Biochemist: Which surface of the target does the binder cover? The target is a HigA family addiction module antidote protein from Enterobacterales, with this sequence: MSTEKSEPTTVGEMLNEEFLIPLNISPNELAALMGTSHERIRLIIENGQRLTPEEAMLFSEIFSTDVLFWTRLQKIHDAWASK

The starting design is a 94-residue minibinder: QSLRDIFRDRLREILPEVDEELIDEILDDFAELIRELSPAAQERAVEFAGEPEFRRIAQAFAAAPPGGPERLRSPPFARFRDKLRELEAEARAQ

In silico complex, binder last:
Amino acid sequence: MSTEKSEPTTVGEMLNEEFLIPLNISPNELAALMGTSHERIRLIIENGQRLTPEEAMLFSEIFSTDVLFWTRLQKIHDAWASK
Amino acid sequence: QSLRDIFRDRLREILPEVDEELIDEILDDFAELIRELSPAAQERAVEFAGEPEFRRIAQAFAAAPPGGPERLRSPPFARFRDKLRELEAEARAQ
Repeated sequence: MSTEKSEPTTVGEMLNEEFLIPLNISPNELAALMGTSHERIRLIIENGQRLTPEEAMLFSEIFSTDVLFWTRLQKIHDAWASK
Repeated sequence: QSLRDIFRDRLREILPEVDEELIDEILDDFAELIRELSPAAQERAVEFAGEPEFRRIAQAFAAAPPGGPERLRSPPFARFRDKLRELEAEARAQ
């Protein structure tokens, strides 16, 4: 048991830990692929900010996931937060 | 208690808002990977199910489309498969 919380993984944590690091993609590289700023990527990863629908679709294209993968992941965390 | 039941209990803890049909689909995917593990590796897999890395894997499986082949190709699925192979290798080295 590594954490005091039962909080689900945020989209930013999933992105960083299970996609960027294993695929050796830097935050700057991701920002360039999305046409967005490095600061926006930092807010997603470090501050746990939610994705916009456009960002979720871009993630699905960039990481070859199902088109709704990131949206569903966000809903899991949202359901926990609304308790 | 069977290995499937142990993972089911852990998934219910991680994913309390996900319905049982999706839990069963995730367990079916896990069964494909776990079926050939030695008993020693299965014990290691039970310990791994309590770790944060497993939580992320479980959430990724829940976020993937139900019953779709795309779930099996995602990086978190590949990571889980690689982790189980590592646990088997460690068990065989003893």

Structural biologist: It covers a mostly helical face, where the target's hydrophobic Met14, Phe19, Phe69 and Leu73 lie alongside its acidic Glu13, Glu17 and Glu18 and a loop carrying Pro8 and Thr9. Binder helices 4 and 5 make most of the contacts. All the structures and outcomes here are computed, and none is measured.

Biochemist: Would the Glu13→Asp variant bind better or worse than the starting design?

Structural biologist: Neither; it's predicted to be about the same. The binder's Glu13, in helix 1, has no lasting contact with the target, and the shorter Asp only grazes the target's Lys5 and Ser6. Swapping one acid for another at the rim seems to matter little, so the starting design remains the current lead.

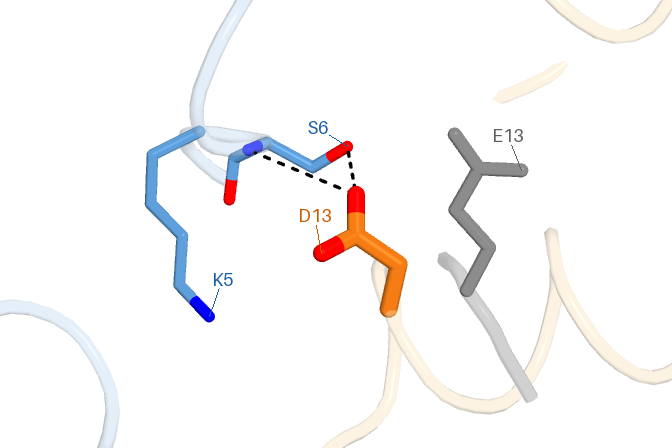
Binder Glu13→Asp near target Lys5 and Ser6, with the old side chain gray, the new one orange and target residues blue. In every panel, a dashed line is a polar contact in that particular model; the text goes by what most predictions agree on, which may be fewer bonds.

Biochemist: Is Ala62→Pro/Ala63→Lys an upgrade over the current lead?

Structural biologist: No, it's a large predicted downgrade. In helix 4, Ala62 skims the target's Ile76, while Ala63 nestles against its Phe69, Arg72 and Leu73 and makes a backbone hydrogen bond to Arg72. The variant can't be placed reliably on the target. Proline may distort the helix, and lysine may be too long and too positive beside Arg72, but I can't separate the two effects.

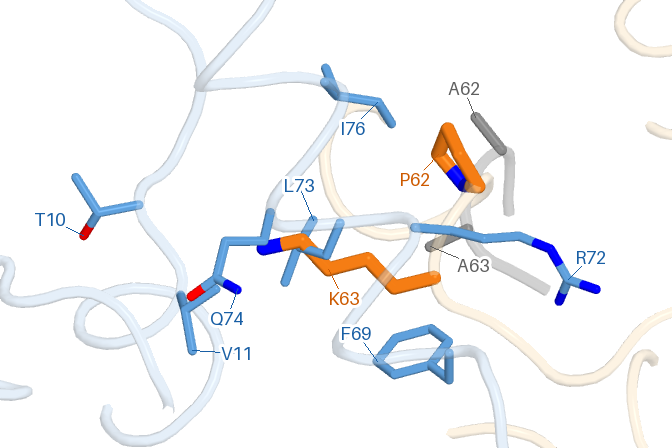
Ala62→Pro/Ala63→Lys laid onto the earlier design's pose, with target residues including Phe69, Arg72, Leu73 and Ile76.

Biochemist: Does Glu53→Ser weaken or strengthen binding?

Structural biologist: It strengthens predicted binding, and this becomes the current lead. Either residue at this helix 4 position only brushes the target's Glu18, so direct contacts don't explain the gain. Removing a negative charge near an acidic patch may ease repulsion.

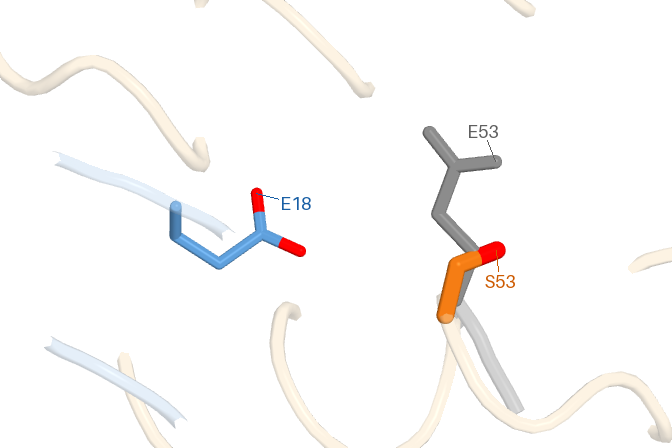
Glu53→Ser beside target Glu18.

Biochemist: Can you tell me whether Arg55→Val/Ala63→Ile damages the interface?

Structural biologist: Yes, binding is expected to suffer badly. Arg55, in helix 4, hydrogen-bonds to the backbone of target Glu7, whereas Val hardly reaches target Thr9. Ile63 keeps alanine's partners, but elsewhere the binder's Glu17 stops packing against target Ala79 and Lys83, and its Arg56 against target Glu13. Both the lost bond and the added bulk could shift the binder.

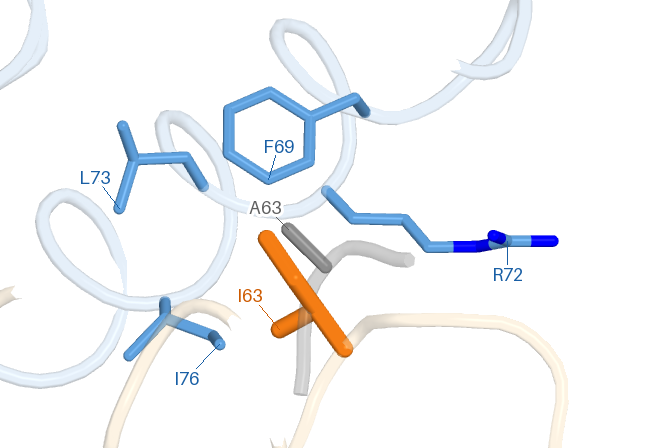
Ala63→Ile among target Phe69, Arg72, Leu73 and Ile76.

Biochemist: How would you rate Arg56→Lys/Ala63→Leu?

Structural biologist: Very harmful, by the prediction. Arg56, in helix 4, stretches across the target's Thr9, Glu13, Met14, Glu17 and Glu18, forming salt bridges with Glu13 and Glu18. The variant has no dependable bound arrangement. Lysine keeps the charge but lacks arginine's broad, forked tip, and leucine may overfill the space at 63; either could be responsible.

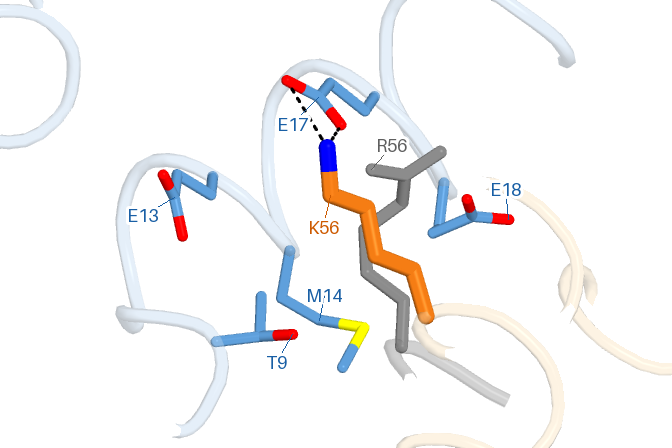
Arg56→Lys with target Thr9, Glu13, Met14, Glu17 and Glu18.

Biochemist: Verdict on Ala62→Ile?

Structural biologist: Neutral for computed binding, so it isn't kept. Isoleucine rests against the target's Ile76, which alanine only skims, but the neighbouring binder Ala63 loses its packing against target Arg72. The gain and loss may cancel.

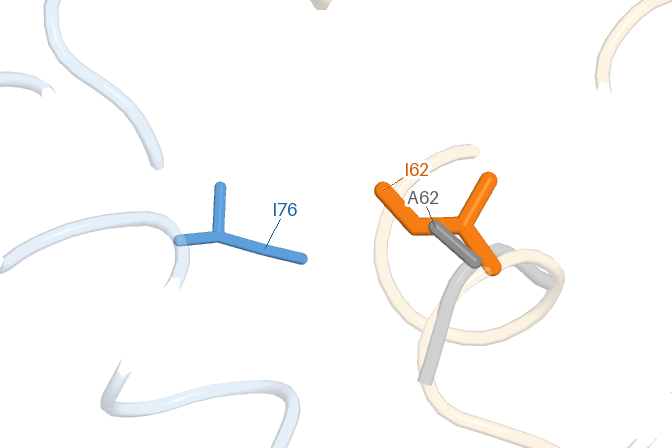
Ala62→Ile beside target Ile76.

Biochemist: Would Arg56→Lys/Ala63→Asn bind better or worse than the current lead?

Structural biologist: Far worse, according to the prediction. Again there is no trustworthy placement, so I can't say what becomes of Arg56's salt bridges or Ala63's packing. Asparagine is larger and more polar than alanine, plausibly a poor match for a largely hydrophobic spot, but Lys56 could also account for the drop.

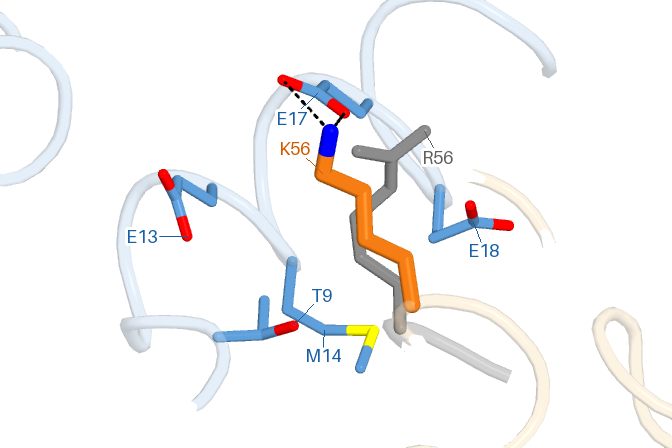
Arg56→Lys, from the variant carrying Asn63, with target Thr9, Glu13, Met14, Glu17 and Glu18.

Biochemist: Is Ala63→Ser an upgrade?

Structural biologist: No, it's modelled as a sideways move, and Ala63 stays. Serine still sits against the target's Phe69 and Leu73 and keeps the backbone bond to Arg72. It gives up packing against Arg72 and adds a hydrogen bond to the Leu73 backbone. A hydroxyl appears acceptable here when the side chain is this small.

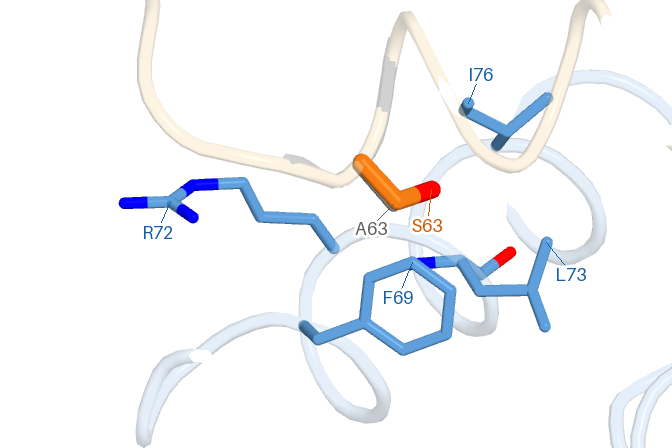
Ala63→Ser among target Phe69, Arg72, Leu73 and Ile76.

Biochemist: Does Ala58→Val/Pro75→Ala weaken or strengthen binding?

Structural biologist: It sharply weakens predicted binding. Pro75, in helix 5, lies against the target's Phe19 and Leu23, while Ala58, in helix 4, makes no consistent contact. With both changed, no convincing complex emerges. Losing the proline ring may cost hydrophobic contact, or the branched valine may disturb the binder's own fold.

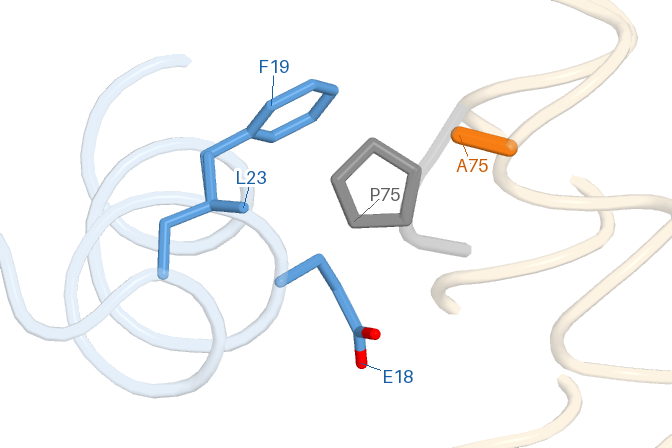
Pro75→Ala laid onto the earlier design's pose, with target Glu18, Phe19 and Leu23.

Biochemist: Does Glu17→Phe/Arg79→Asn damage the interface?

Structural biologist: No, binding is predicted to benefit, and both mutations enter the current lead. At binder loop position 17, phenylalanine gives up a salt bridge to target Lys83 but keeps packing against Ala79 and Lys83 and adds Trp80. In helix 5, Asn79 replaces arginine's salt bridge to target Glu18 with hydrogen bonds to that residue's side chain and backbone, and also meets target Pro22. Closer-fitting contacts may outweigh the salt bridges, though neither mutation can take the credit alone.

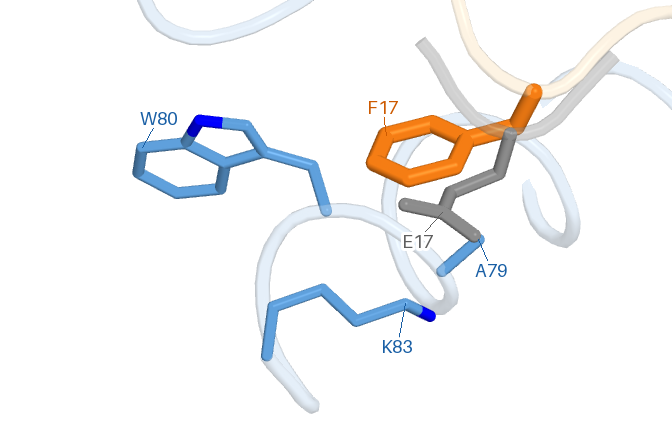
Glu17→Phe with target Ala79, Trp80 and Lys83.

Biochemist: Rate Gln59→Ser for binding.

Structural biologist: Beneficial, the prediction says, and it's carried forward. Gln59, in helix 4, lies against the target's Pro8 and Thr9 and bonds to the Thr9 backbone. Serine lets go of Pro8 but bonds to both the backbone and side chain of Thr9. Binder Arg55 also gains a bond to the target's Glu7 backbone and a salt bridge to its Glu13, while binder Pro76 reaches target Met14. The shorter side chain may let the helix settle closer.

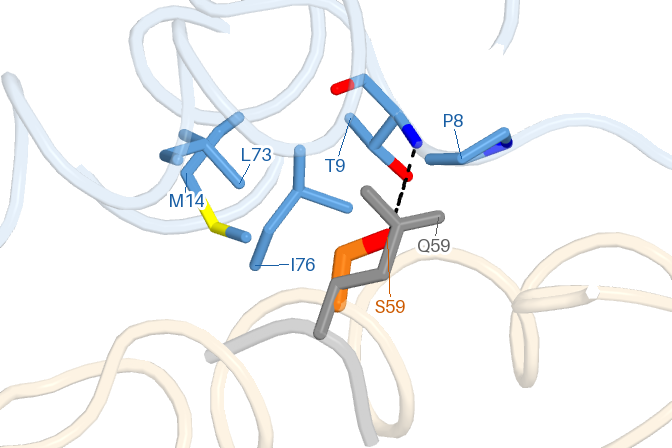
Gln59→Ser with target Pro8, Thr9, Met14, Leu73 and Ile76.

Biochemist: Verdict on Glu13→Asp/Leu15→Val?

Structural biologist: Detrimental to modelled binding. Asp13 makes firmer contact with target Ser6, but in the binder's loop, position 15 leaves target Pro8 for Ile76, and Pro16 comes away from target Trp80. The loop may be seated less well. Asp13 alone is neutral in the starting design, but that different background doesn't let me blame valine.

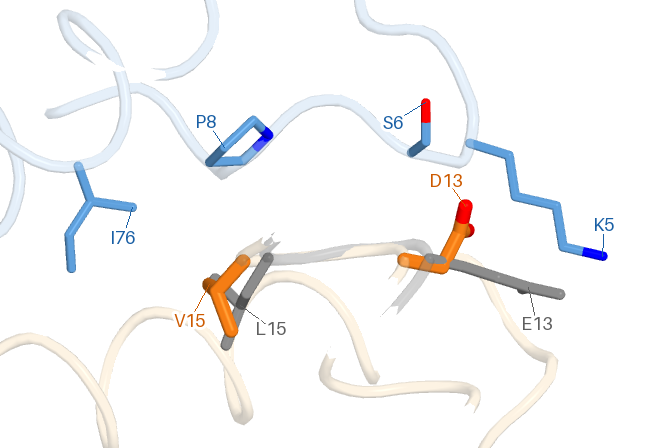
Glu13→Asp/Leu15→Val with target Lys5, Ser6, Pro8 and Ile76.

Biochemist: Would Glu13→Ser/Ala63→Gln bind better or worse than the current lead?

Structural biologist: Much worse, as computed. Ser13 loses only a glancing contact with target Ser6, and Gln63 retains alanine's partners. Farther away, the binder's Pro16, Ser59 and Pro76 lose their holds on the target's Trp80, Thr9 backbone and Met14, respectively. I suspect glutamine props the surfaces apart, although it isn't tested alone.

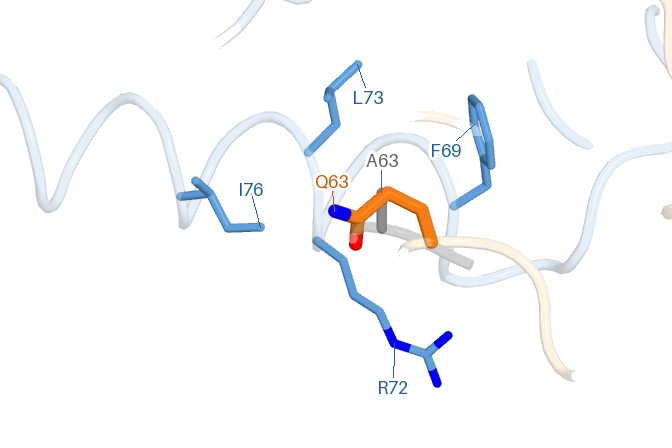
Ala63→Gln among target Phe69, Arg72, Leu73 and Ile76.

Biochemist: Is Arg55→Leu an upgrade?

Structural biologist: No, it's a predicted downgrade. Leucine leans on the target's Pro8, but arginine's hydrogen bonds with target Glu7 and Thr9 and its salt bridge to target Glu13 disappear. Binder Pro16 also loses target Trp80. Hydrophobic contact seems a poor exchange for a long, positive side chain at this polar edge.

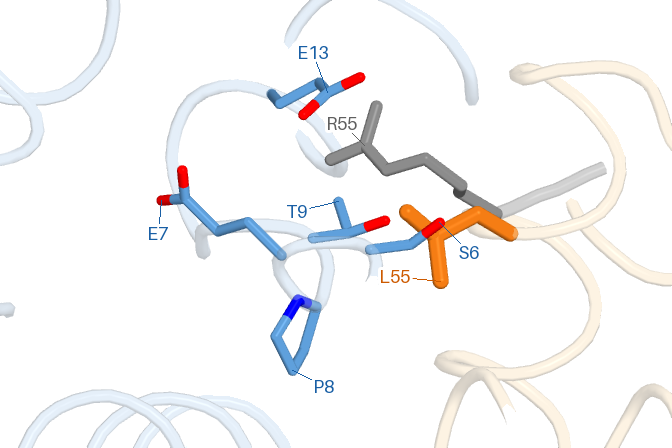
Arg55→Leu with target Ser6, Glu7, Pro8, Thr9 and Glu13.

Biochemist: Does Ala63→Thr weaken or strengthen binding?

Structural biologist: It greatly weakens computed binding. Threonine keeps the contacts with target Phe69, Arg72 and Leu73, yet the binder's Pro16, Ser59 and Ala60 lose their links to the target's Trp80, Thr9 backbone and Met14, respectively. Here position 63 alone is responsible. Since serine is tolerated, threonine's extra methyl branch probably exceeds the available room and displaces the helix.

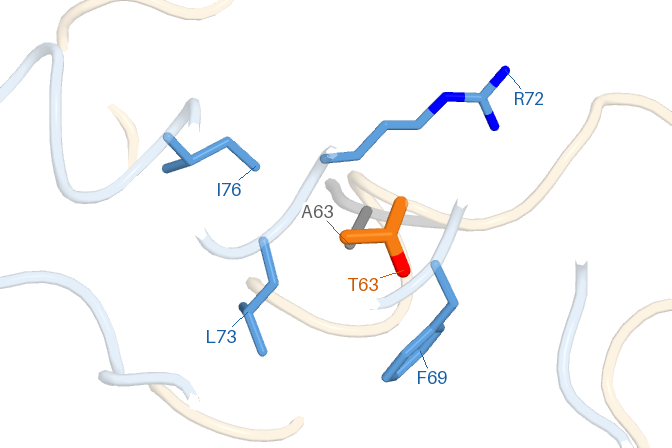
Ala63→Thr among target Phe69, Arg72, Leu73 and Ile76.

Biochemist: Can you tell me whether Ser59→Gly/Pro76→Ala damages the interface?

Structural biologist: Yes, binding is expected to suffer. Glycine loses serine's hydrogen bonds to target Thr9, and Ala76, in helix 5, loses proline's packing against target Met14, Glu18 and Phe19. Binder Arg55 and Asn79 shed polar contacts too. New contacts from binder Glu13 and Pro16 to target Ser6 and Lys5 apparently don't compensate for trimming both side chains.

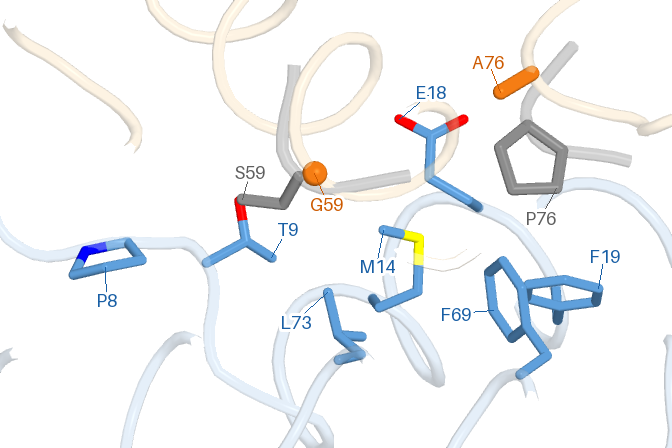
Ser59→Gly/Pro76→Ala with target residues including Thr9, Met14, Glu18 and Phe19.

Biochemist: How would you rate Leu15→Val/Pro65→Tyr?

Structural biologist: Beneficial in the prediction, so it becomes the current lead. The new side chains' own contacts don't explain it. Leu15 and Pro65, both in loops, rest on target Pro8 and Asp66, whereas Val15 only grazes target Pro8 and Ile76, and Tyr65 target Arg72.

Elsewhere, binder Ile14 gains target Pro8, binder Pro75 gains target Leu23, and the binder's Pro66 backbone bonds to target Arg72. Against that, binder Pro16 and Phe17 lose target Trp80, and Arg56 loses its salt bridge to target Glu13. The loops may resettle favorably overall. Val15 also appears in the poorer variant with Asp13, so I wouldn't call it helpful by itself.

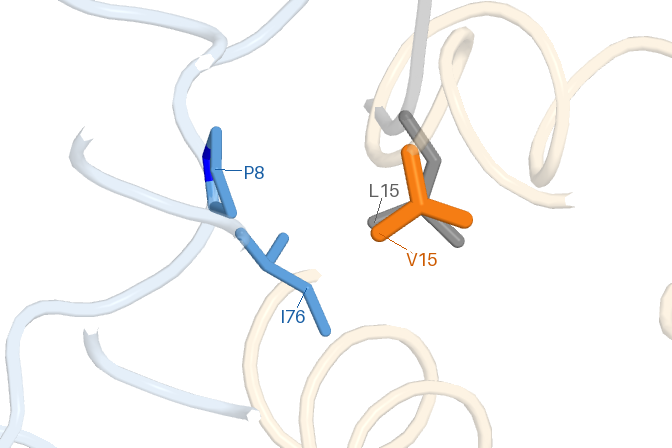
Leu15→Val with target Pro8 and Ile76.

Biochemist: Which design comes out best overall?

Structural biologist: The one carrying Leu15→Val/Glu17→Phe/Glu53→Ser/Gln59→Ser/Pro65→Tyr/Arg79→Asn. Its predicted binding is far better than the starting design's, and its interface is modelled with confidence. Its sequence is: QSLRDIFRDRLREIVPFVDEELIDEILDDFAELIRELSPAAQERAVEFAGEPSFRRIASAFAAAYPGGPERLRSPPFANFRDKLRELEAEARAQ

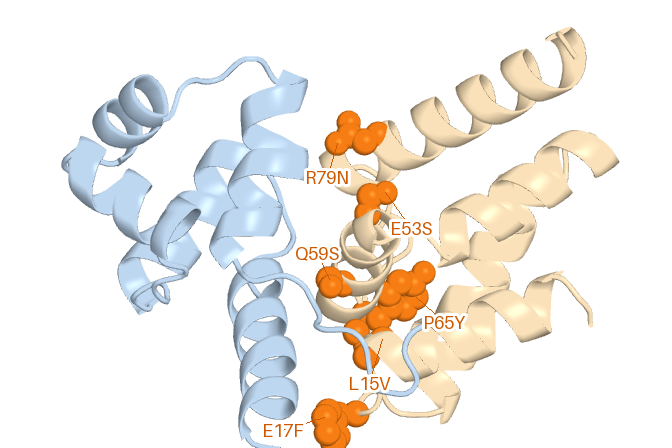
The whole final complex, with the target pale blue, the binder pale orange and side chains that differ from the start as orange spheres.

Biochemist: So what does this target want from a binder?

Structural biologist: The predictions favor a closely seated helix 4 with small side chains: Ser59 bonding to target Thr9, Ala60 against target Met14 and Phe69, and Ala63 against target Phe69 and Leu73. Toward the target's acidic patch, they favor arginine at 55, and serine over glutamate at 53. Arg56 bridges to target Glu18 and looks worth keeping, though it is only ever changed together with position 63.

In helix 5, the favored design sets Pro75 and Pro76 against target Phe19, with Asn79 hydrogen-bonding to target Glu18. At the edge, hydrophobic Ile14 meets target Pro8, and Phe17 meets target Ala79 and Lys83. Support for these choices comes from contacts or paired mutations, so it is less direct.

The predictions argue against a hydrophobic replacement for Arg55 and against the paired changes that remove a helix 5 proline. Above all, they favor alanine or serine at 63. Every variant with anything larger there fares far worse, even when its local contacts look intact.